Researcher: A single tryptophan lies on a strand within the binding site of our target, GMP synthase from Bacteroidota.

The target sequence is: MQVVGILDMYAGEPNQGMRCIQEIIGRYPEELAFQVYDVRGNATLPQQIDQHRIYIATGGPGNPEEGDGVWDKAFGDFIQAIYEANKQREEKIFVLFICHSFQMAVKHFGLAQITKRKATSFGVMTVHKTAEGMEDPLFHALENPFWAVDSRDYQVVKPKKKRFTEMGAAIIALEKIRTHVEYERAIMGVRFSPELVGTQFHPEADPESFLHHLKKPEVREKIIALKAKPNTVACSSIS

The starting minibinder, 70 residues long, is: EETIFEKLVKYMIEEQFKEFLKGLPTPEERNKYLEDISEGMSFDFDTFEGLSDEEVEERQKVIKEIRGGW

Modelled complex:
């Protein structure tokens, strides 16, 4: 029995991410349990990095660069300690970063810029593997492109190539190509180390519940009205 | 041999979606799902060019209502 450490960054805000992660872990009741840490609300983390061998850090609201200097620093110090310890430990500690915590990890390791999007990206979108993604232990068998739930106000852009090389990190996924604009493709996945990986998209998002949400009459009605307005071009493709 | 971490993440990034699609009983339901995704909202708006700050704020408010807890 392994206990997954869930590093919660929602601080009690309404969300589907915590439910989705817990339900996925619950698929393996003979192998896995979980323990939740209110990282954002109470700056609560495990006292030792090896309390768990698996951590999942969640999405969260707001600007990933706007912490209170306490919880965000504590999180940064925690993931740095794991990163360094894995260079010497025989028993490795694995971390998945999702969305907000992915952006925080990218910032912490100095790998790229975090910028606010002009408009929120939300929906089911294609994500494209890089050459490194094609060979990644987790992504190599996955289709290219693949579908993912995307929900973000901020994006990861302008990778620092020297920093990636120094760290041995790799960009494994990018957003779809948009031929109608000249915007840089956002980074949708990073391999930080053999044990640390993160995604901008929400792999935990339950397809059935997400589709049900989109089919609600009040939601669909707002989608239709929004898409009818000038200067709101939905850029989606099915490949 | 696959670690438990790899098993968990591979389920998330690949198997969950495939499992859902296989659970739909007919080609029509699978096609409807795919149609809903393509007609469903991908709000990857490239620009709010030419809009006032108030107009941008109002559209972002609606997008947040659409997202709910997602």
């Amino acid at each position: 029995m392994q206990v997954v450490g869930i590093l919660d960054m929602y601080a009690g805000e309404p969300n589907q991410g915590m439910r989705c992660i817990q339900e996925i872990i619950g698929r393996y009741p003979e192998e896995l349990a979980f323990q939740v840490y209110d990282v954002r609300g109470n700056a609560t983390l495990p006292q030792q990095i090896d309390q768990h061998r698996i951590y999942i850090a969640t999405g969260g609201p707001g600007n990933p660069e706007e912490g209170d200097g306490v919880w965000d620093k504590a999180f940064g110090d925690f993931i740095q300690a794991i990163y360094e310890a894995n260079k010497q430990r025989e028993e490795k500690i694995f971390v998945l970063f999702i969305c907000h915590s992915f952006q925080m990890a990218v910032k912490h390791f100095g790998l790229a810029q975090i910028t606010k999007r002009k408009a929120t990206s939300f929906g089911v979108m294609t994500v494209h593997k890089t050459a490194e993604g094609m060979e990644d232990p987790l992504f190599h068998a996955l289709e290219n492109p693949f579908w993912a739930v995307d929900s973000r106000d901020y994006q990861v852009v302008k990778p620092k190539k020297k920093r990636f090389t120094e760290m041995g990190a790799a960009i494994i996924a990018l957003e779809k190509i948009r031929t109608h604009v000249e915007y840089e493709r956002a980074i949708m996945g990073v391999r930080f180390s053999p044990e640390l990986v993160g995604t901008q998209f929400h792999p935990e998002a339950d397809p059935e519940s997400f589709l049900h949400h989109l089919k609600k009459p009040e939601v669909r009605e707002k989608i239709i009205a929004l898409k009818a307005k000038p200067n709101t071009v939905a850029c989606s493709s099915i490949s | 041999e696959e670690t438990i971490f790899e098993k968990l993440v591979k389920y998330m990034i690949e198997e969950q979606f495939k499992e859902f699609l296989k659970g739909l009983p007919t080609p029509e339901e699978r096609n409807k799902y795919l149609e809903d995704i393509s007609e469903g909202m991908s709000f990857d708006f490239d620009t709010f060019e030419g809009l006032s700050d108030e107009e941008v704020e109002e559209r972002q408010k609606v997008i947040k209502e659409i997202r709910g807890g997602w």

How do they fit together?

Modeller: The structures and all effects on binding are computed, not measured, and reflect how a structure prediction model judges the interface. The binder's first helix lies along a largely hydrophobic surface, and its second leads into a loop beside the target's R117 and R178. After the third helix, the binder's terminal W70 nestles among the target's F122, F210 and H213. Each round mutates the best design so far, the parent sequence.

Researcher: What do M12W, D46L and F48M do together?

Modeller: Computed binding goes down sharply. In helix 1, W12 keeps methionine's target contacts and adds I56 and E204. In the loop, L46 gives up a salt bridge to the target's R178 and a hydrogen bond to H180, meeting L226 instead, while M48 loses the target's A119. The blame cannot be assigned to one mutation.

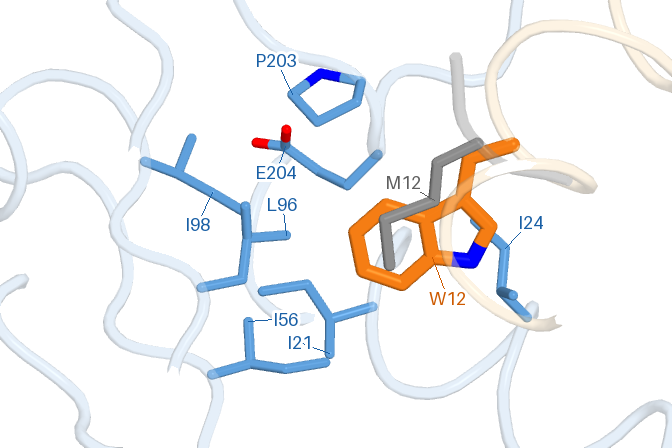
M12W, with the old side chain gray, the new one orange, and target residues including I24, L96 and P203 blue. Dashes in these pictures mark polar contacts in a single prediction; the discussion ignores those that don't recur across predictions.

Researcher: And D44L, in the loop?

Modeller: It is predicted to be harmful. Aspartate pairs with the target's R117 and R178, whereas leucine only grazes T120. The binder's neighboring S42 and F43 also lose hydrogen bonds to the target backbone, so the charge may help hold this stretch in place.

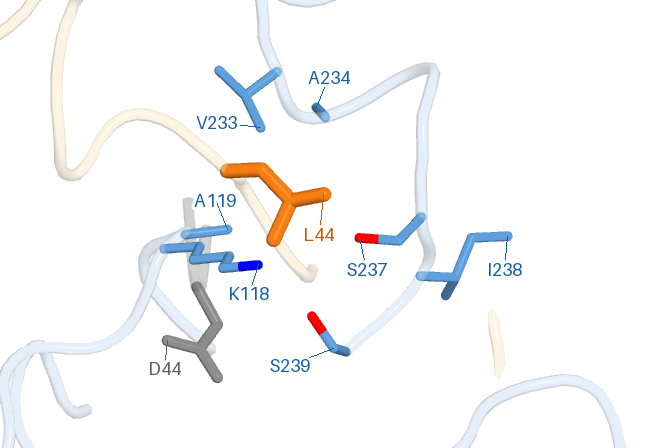
D44L, with the old binder laid onto the new pose, and target residues including K118, A119 and V233.

Researcher: What about Y33A, in helix 2?

Modeller: Computed binding is essentially unchanged, and the parent sequence stays. Tyrosine rests against the target's L211, which alanine hardly reaches, so that contact appears dispensable.

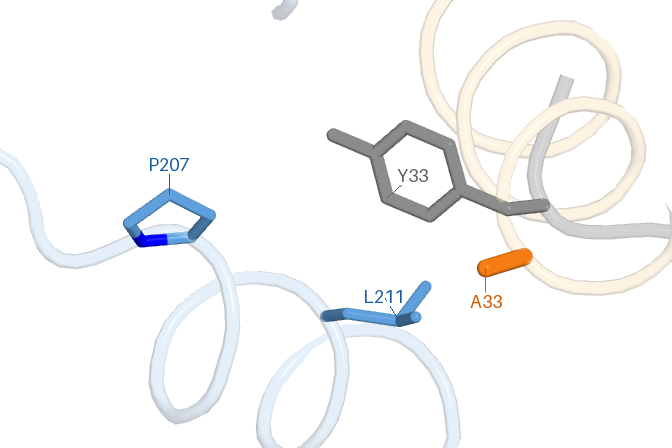
Y33A beside the target's P207 and L211.

Researcher: How does F5L fare, in helix 1?

Modeller: The design is much less likely to bind, by the model. Phenylalanine spans the target's I54, F94, V95, L96 and V197, while leucine reaches only the first two. Being hydrophobic seems insufficient here without the ring's breadth.

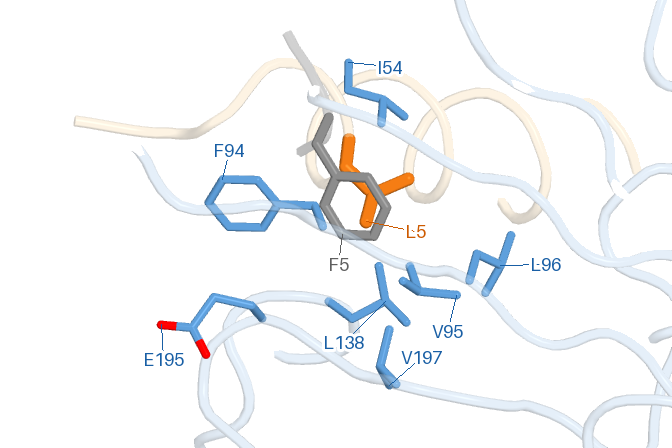
F5L among target residues including I54, F94, L96 and V197.

Researcher: Suppose F5L comes with L8H and R59K.

Modeller: Computed binding again falls steeply. L5 just brushes the target's L96, and H8 loses leucine's contact with the target's Y28. In helix 3, K59 hydrogen-bonds to the target backbone at L226 instead of P230. F5L alone causes a large drop, so the effect of its companions is unclear.

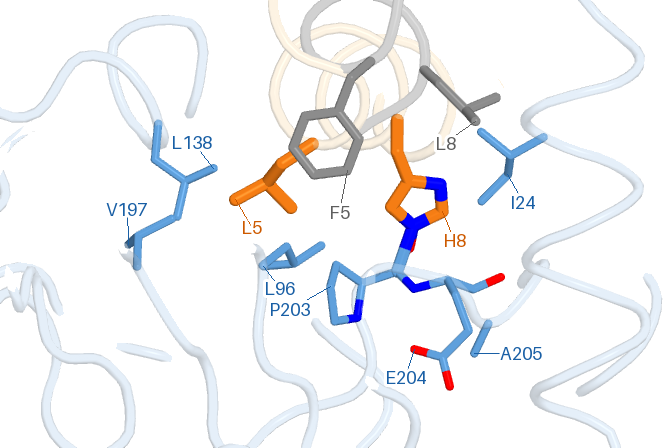
F5L and L8H, with the old binder laid onto the new pose, and target residues including I24, L96 and L138.

Researcher: What does F5D do?

Modeller: It is predicted to be very harmful. Of phenylalanine's target partners, aspartate keeps only F94, and a charge is probably costly in such oily surroundings. Both replacements suggest that this pocket needs filling.

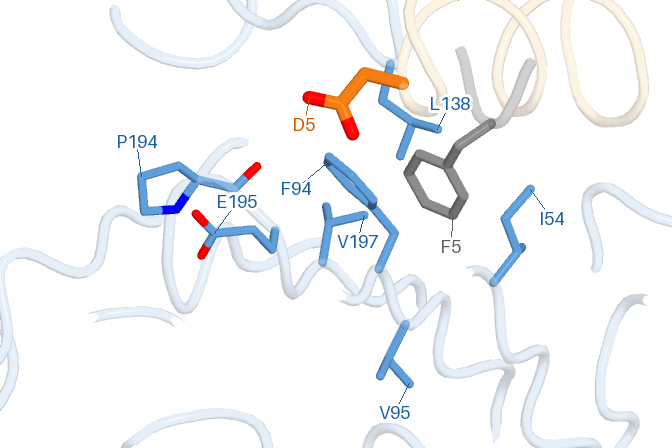
F5D with target residues including I54, F94 and V197.

Researcher: Take I4V, F17L and D46A together.

Modeller: Computed binding drops a long way. In helix 1, V4 trades the target's L32 for Q2, and L17 still meets the site's tryptophan, W147. A46 has no lasting contact, forfeiting aspartate's salt bridge and hydrogen bonds. That is a plausible cause, though this round does not isolate it.

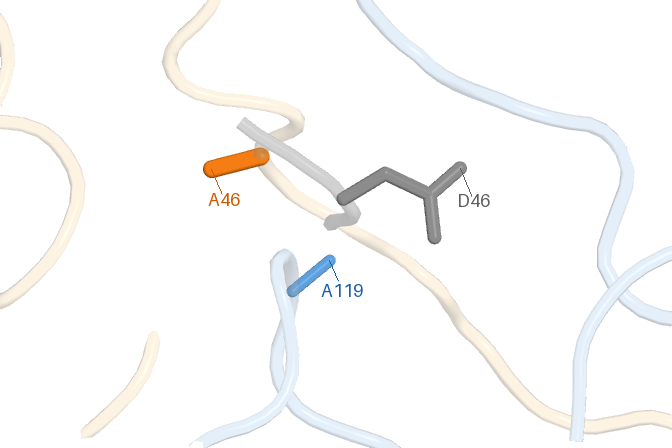
D46A and the target's A119, with the old binder laid onto the new pose.

Researcher: And D46S alone?

Modeller: The design is less likely to bind, by the model. Serine skims the target's Y183 and lets go of R178, H180 and V181. A small polar group apparently cannot replace the carboxylate, consistent with the rounds containing leucine or alanine here.

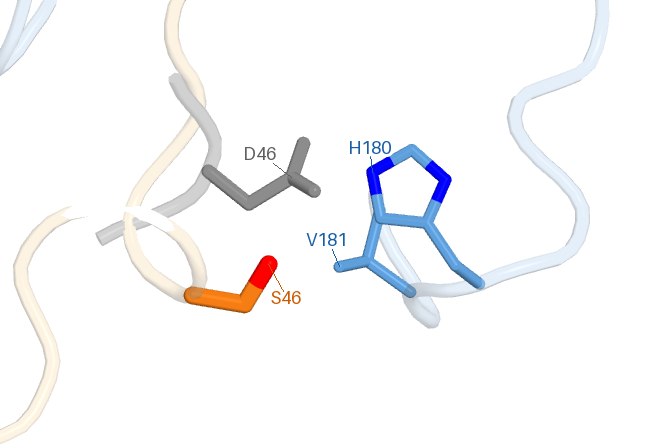
D46S and the target's H180 and V181, with the old binder laid onto the new pose.

Researcher: What follows from K10L, E19L and R59W?

Modeller: That combination is predicted to be strongly harmful, so the starting design remains the parent sequence. In helix 1, L10 loses a hydrogen bond to the target's P137 backbone, and L19 a salt bridge to the target's R27. W59 stays against the target's L226 and K229 but loses the bond to P230. Each mutation removes a polar link, and their costs cannot be separated.

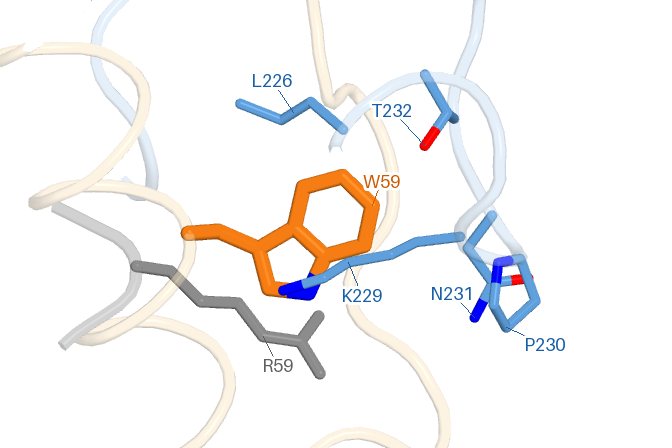
R59W near target residues including L226, K229 and P230.

Researcher: What happens with F45L, in the loop?

Modeller: Computed binding goes up, and this becomes the parent sequence. Phenylalanine touches the target's A119, L226, T232 and V233. Leucine keeps A119 but otherwise lies against R117, K118 and Y183. The binder's D44 also gains a hydrogen bond to the target's S121, so the loop may be better seated.

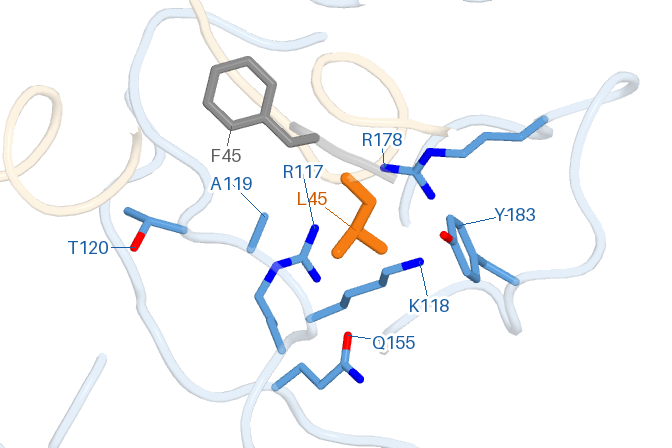
F45L with target residues including R117, K118, A119 and Y183.

Researcher: Then what does L45Y do?

Modeller: It is predicted to be harmless but no help, so L45 stays. Tyrosine keeps the target's R117, A119 and Y183, exchanging K118 for R178. Since a ring is tolerated, reaching this patch may matter more than leucine's smaller size.

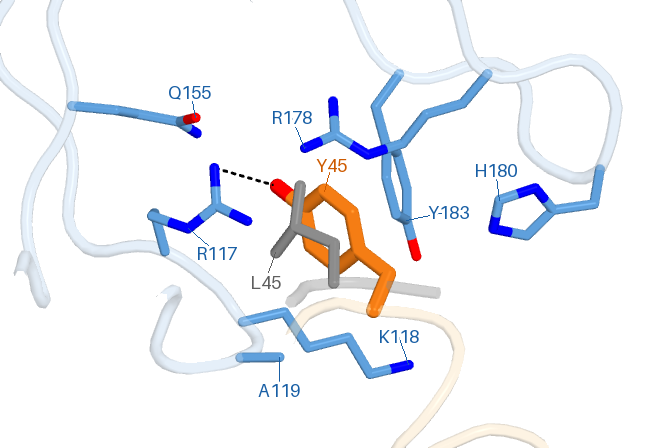
L45Y with target residues including R117, R178 and Y183.

Researcher: How about I37V, F43L and R59L?

Modeller: Computed binding goes down heavily. In helix 2, V37 keeps the target's V124 but loses F210 and L214. In the loop, L43 retains only the target's L226, losing I223, K227 and a backbone hydrogen bond with F122. L59 still touches the target's L226 and K229. Thinner packing may be responsible, but no mutation is isolated.

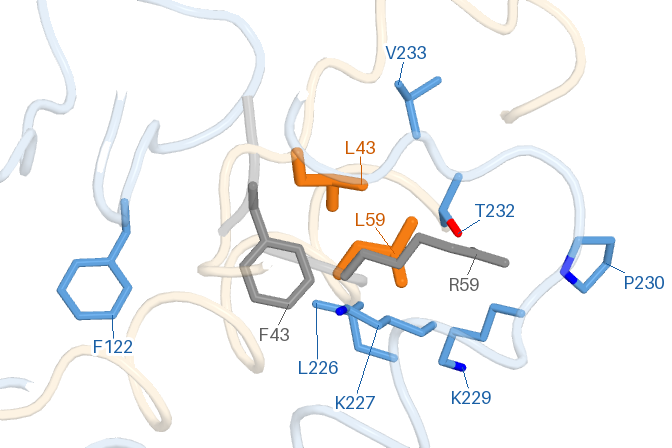
F43L and R59L near target residues including F122, L226 and K229.

Researcher: What comes of E35K, G40K and G69F?

Modeller: The design is more likely to bind, by the model, and all three enter the parent sequence. In helix 2, K35 reaches the target's W147, where glutamate had no stable contact, while K40, like glycine, hardly touches the target. Near the binder's end, F69 keeps the backbone hydrogen bond with the target's Q16 and adds packing against P14 and N15. Either new contact could contribute.

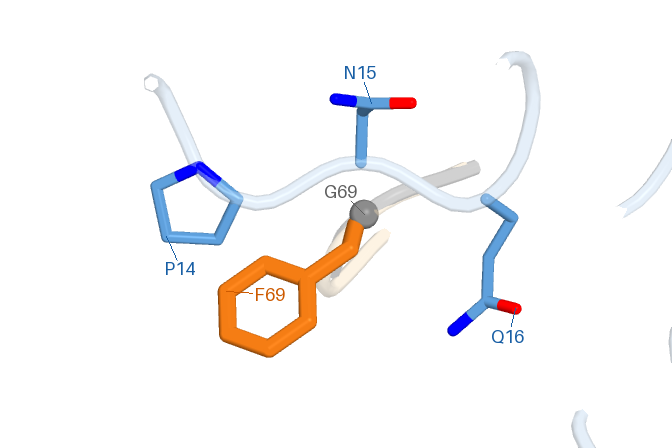
G69F beside the target's P14, N15 and Q16.

Researcher: And I4V, V9A and E14Q, all in helix 1?

Modeller: Computed binding holds about level, and none is kept. V4 loses the target's L32, A9 still meets the target's L138, and Q14 adds a hydrogen bond to that residue's backbone. These positions seem tolerant, although opposing effects could cancel.

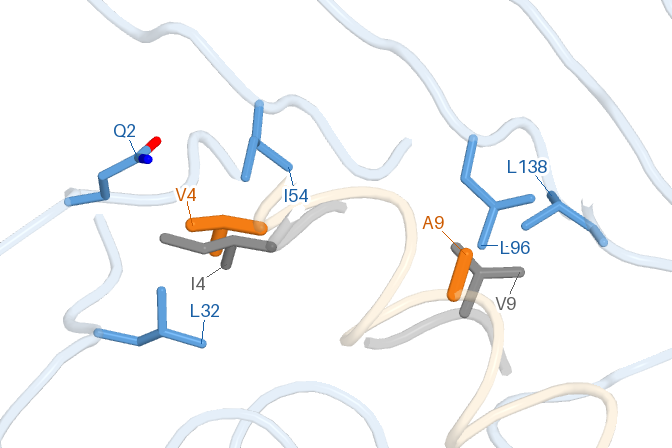
I4V and V9A with target residues including L32, I54 and L138.

Researcher: What does I66Q do, in helix 3?

Modeller: It is predicted to be neutral, so the parent sequence stands. Glutamine keeps the target's K222 and the backbone-mediated bond to H213, gaining V219 while losing F122, I223 and L226. The contacts do not explain why that loss costs so little.

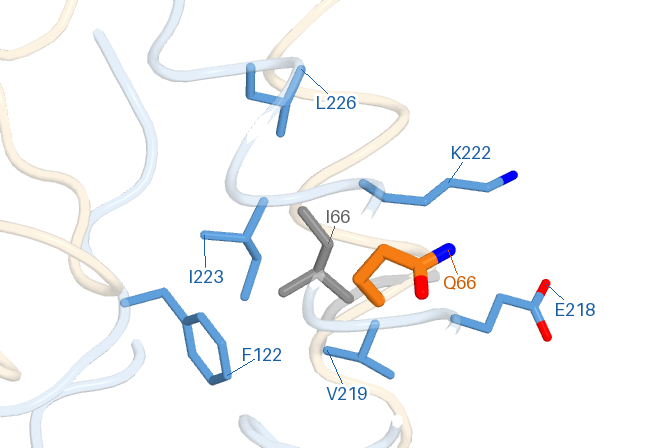
I66Q among target residues including F122, V219 and K222.

Researcher: What about M12G, L34F and W70Y?

Modeller: By the model, binding becomes far less likely. G12 abandons methionine's packing against the target's I24, L96, P203 and E204, while F34, like leucine, touches the target's W147. Y70 loses the target's C20, F122, S209 and H213, plus a hydrogen bond to S151. Underfilling either pocket could explain the drop.

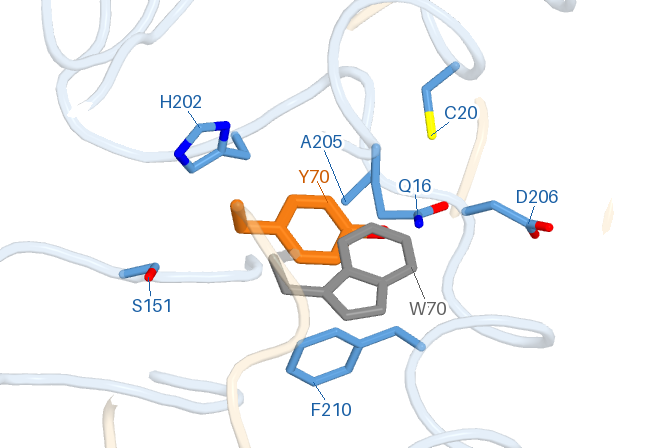
W70Y among target residues including Q16, C20, H202 and F210.

Researcher: Which design comes out best overall?

Modeller: The one carrying E35K, G40K, F45L and G69F. Its computed binding is far above the start's, and its interface is predicted with confidence.

Its sequence is: EETIFEKLVKYMIEEQFKEFLKGLPTPEERNKYLKDISEKMSFDLDTFEGLSDEEVEERQKVIKEIRGFW

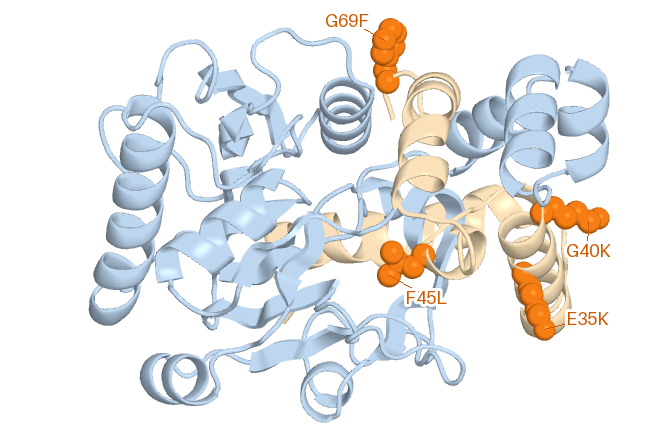
The whole final complex, with the target pale blue, the binder pale orange, and side chains that differ from the start as orange spheres.

Researcher: So what does this target want from a binder?

Modeller: The predictions favor a broad hydrophobic ring at binder position 5, filling the target's pocket around F94 and L96. They favor aspartates at 44 and 46, facing the target's arginines, with leucine or tyrosine between them against the target's R117 and Y183. Single mutations support each of those preferences.

Evidence from combined mutations is less certain, but favors keeping the binder's bulky M12, I37, F43 and W70 and polar K10, E19 and R59, and adding K35, K40 and F69 as a set. Positions 33 and 66 appear more forgiving. For predicted binding, the clearest things to avoid are shrinking or charging position 5 and removing the negative charge at 44 or 46.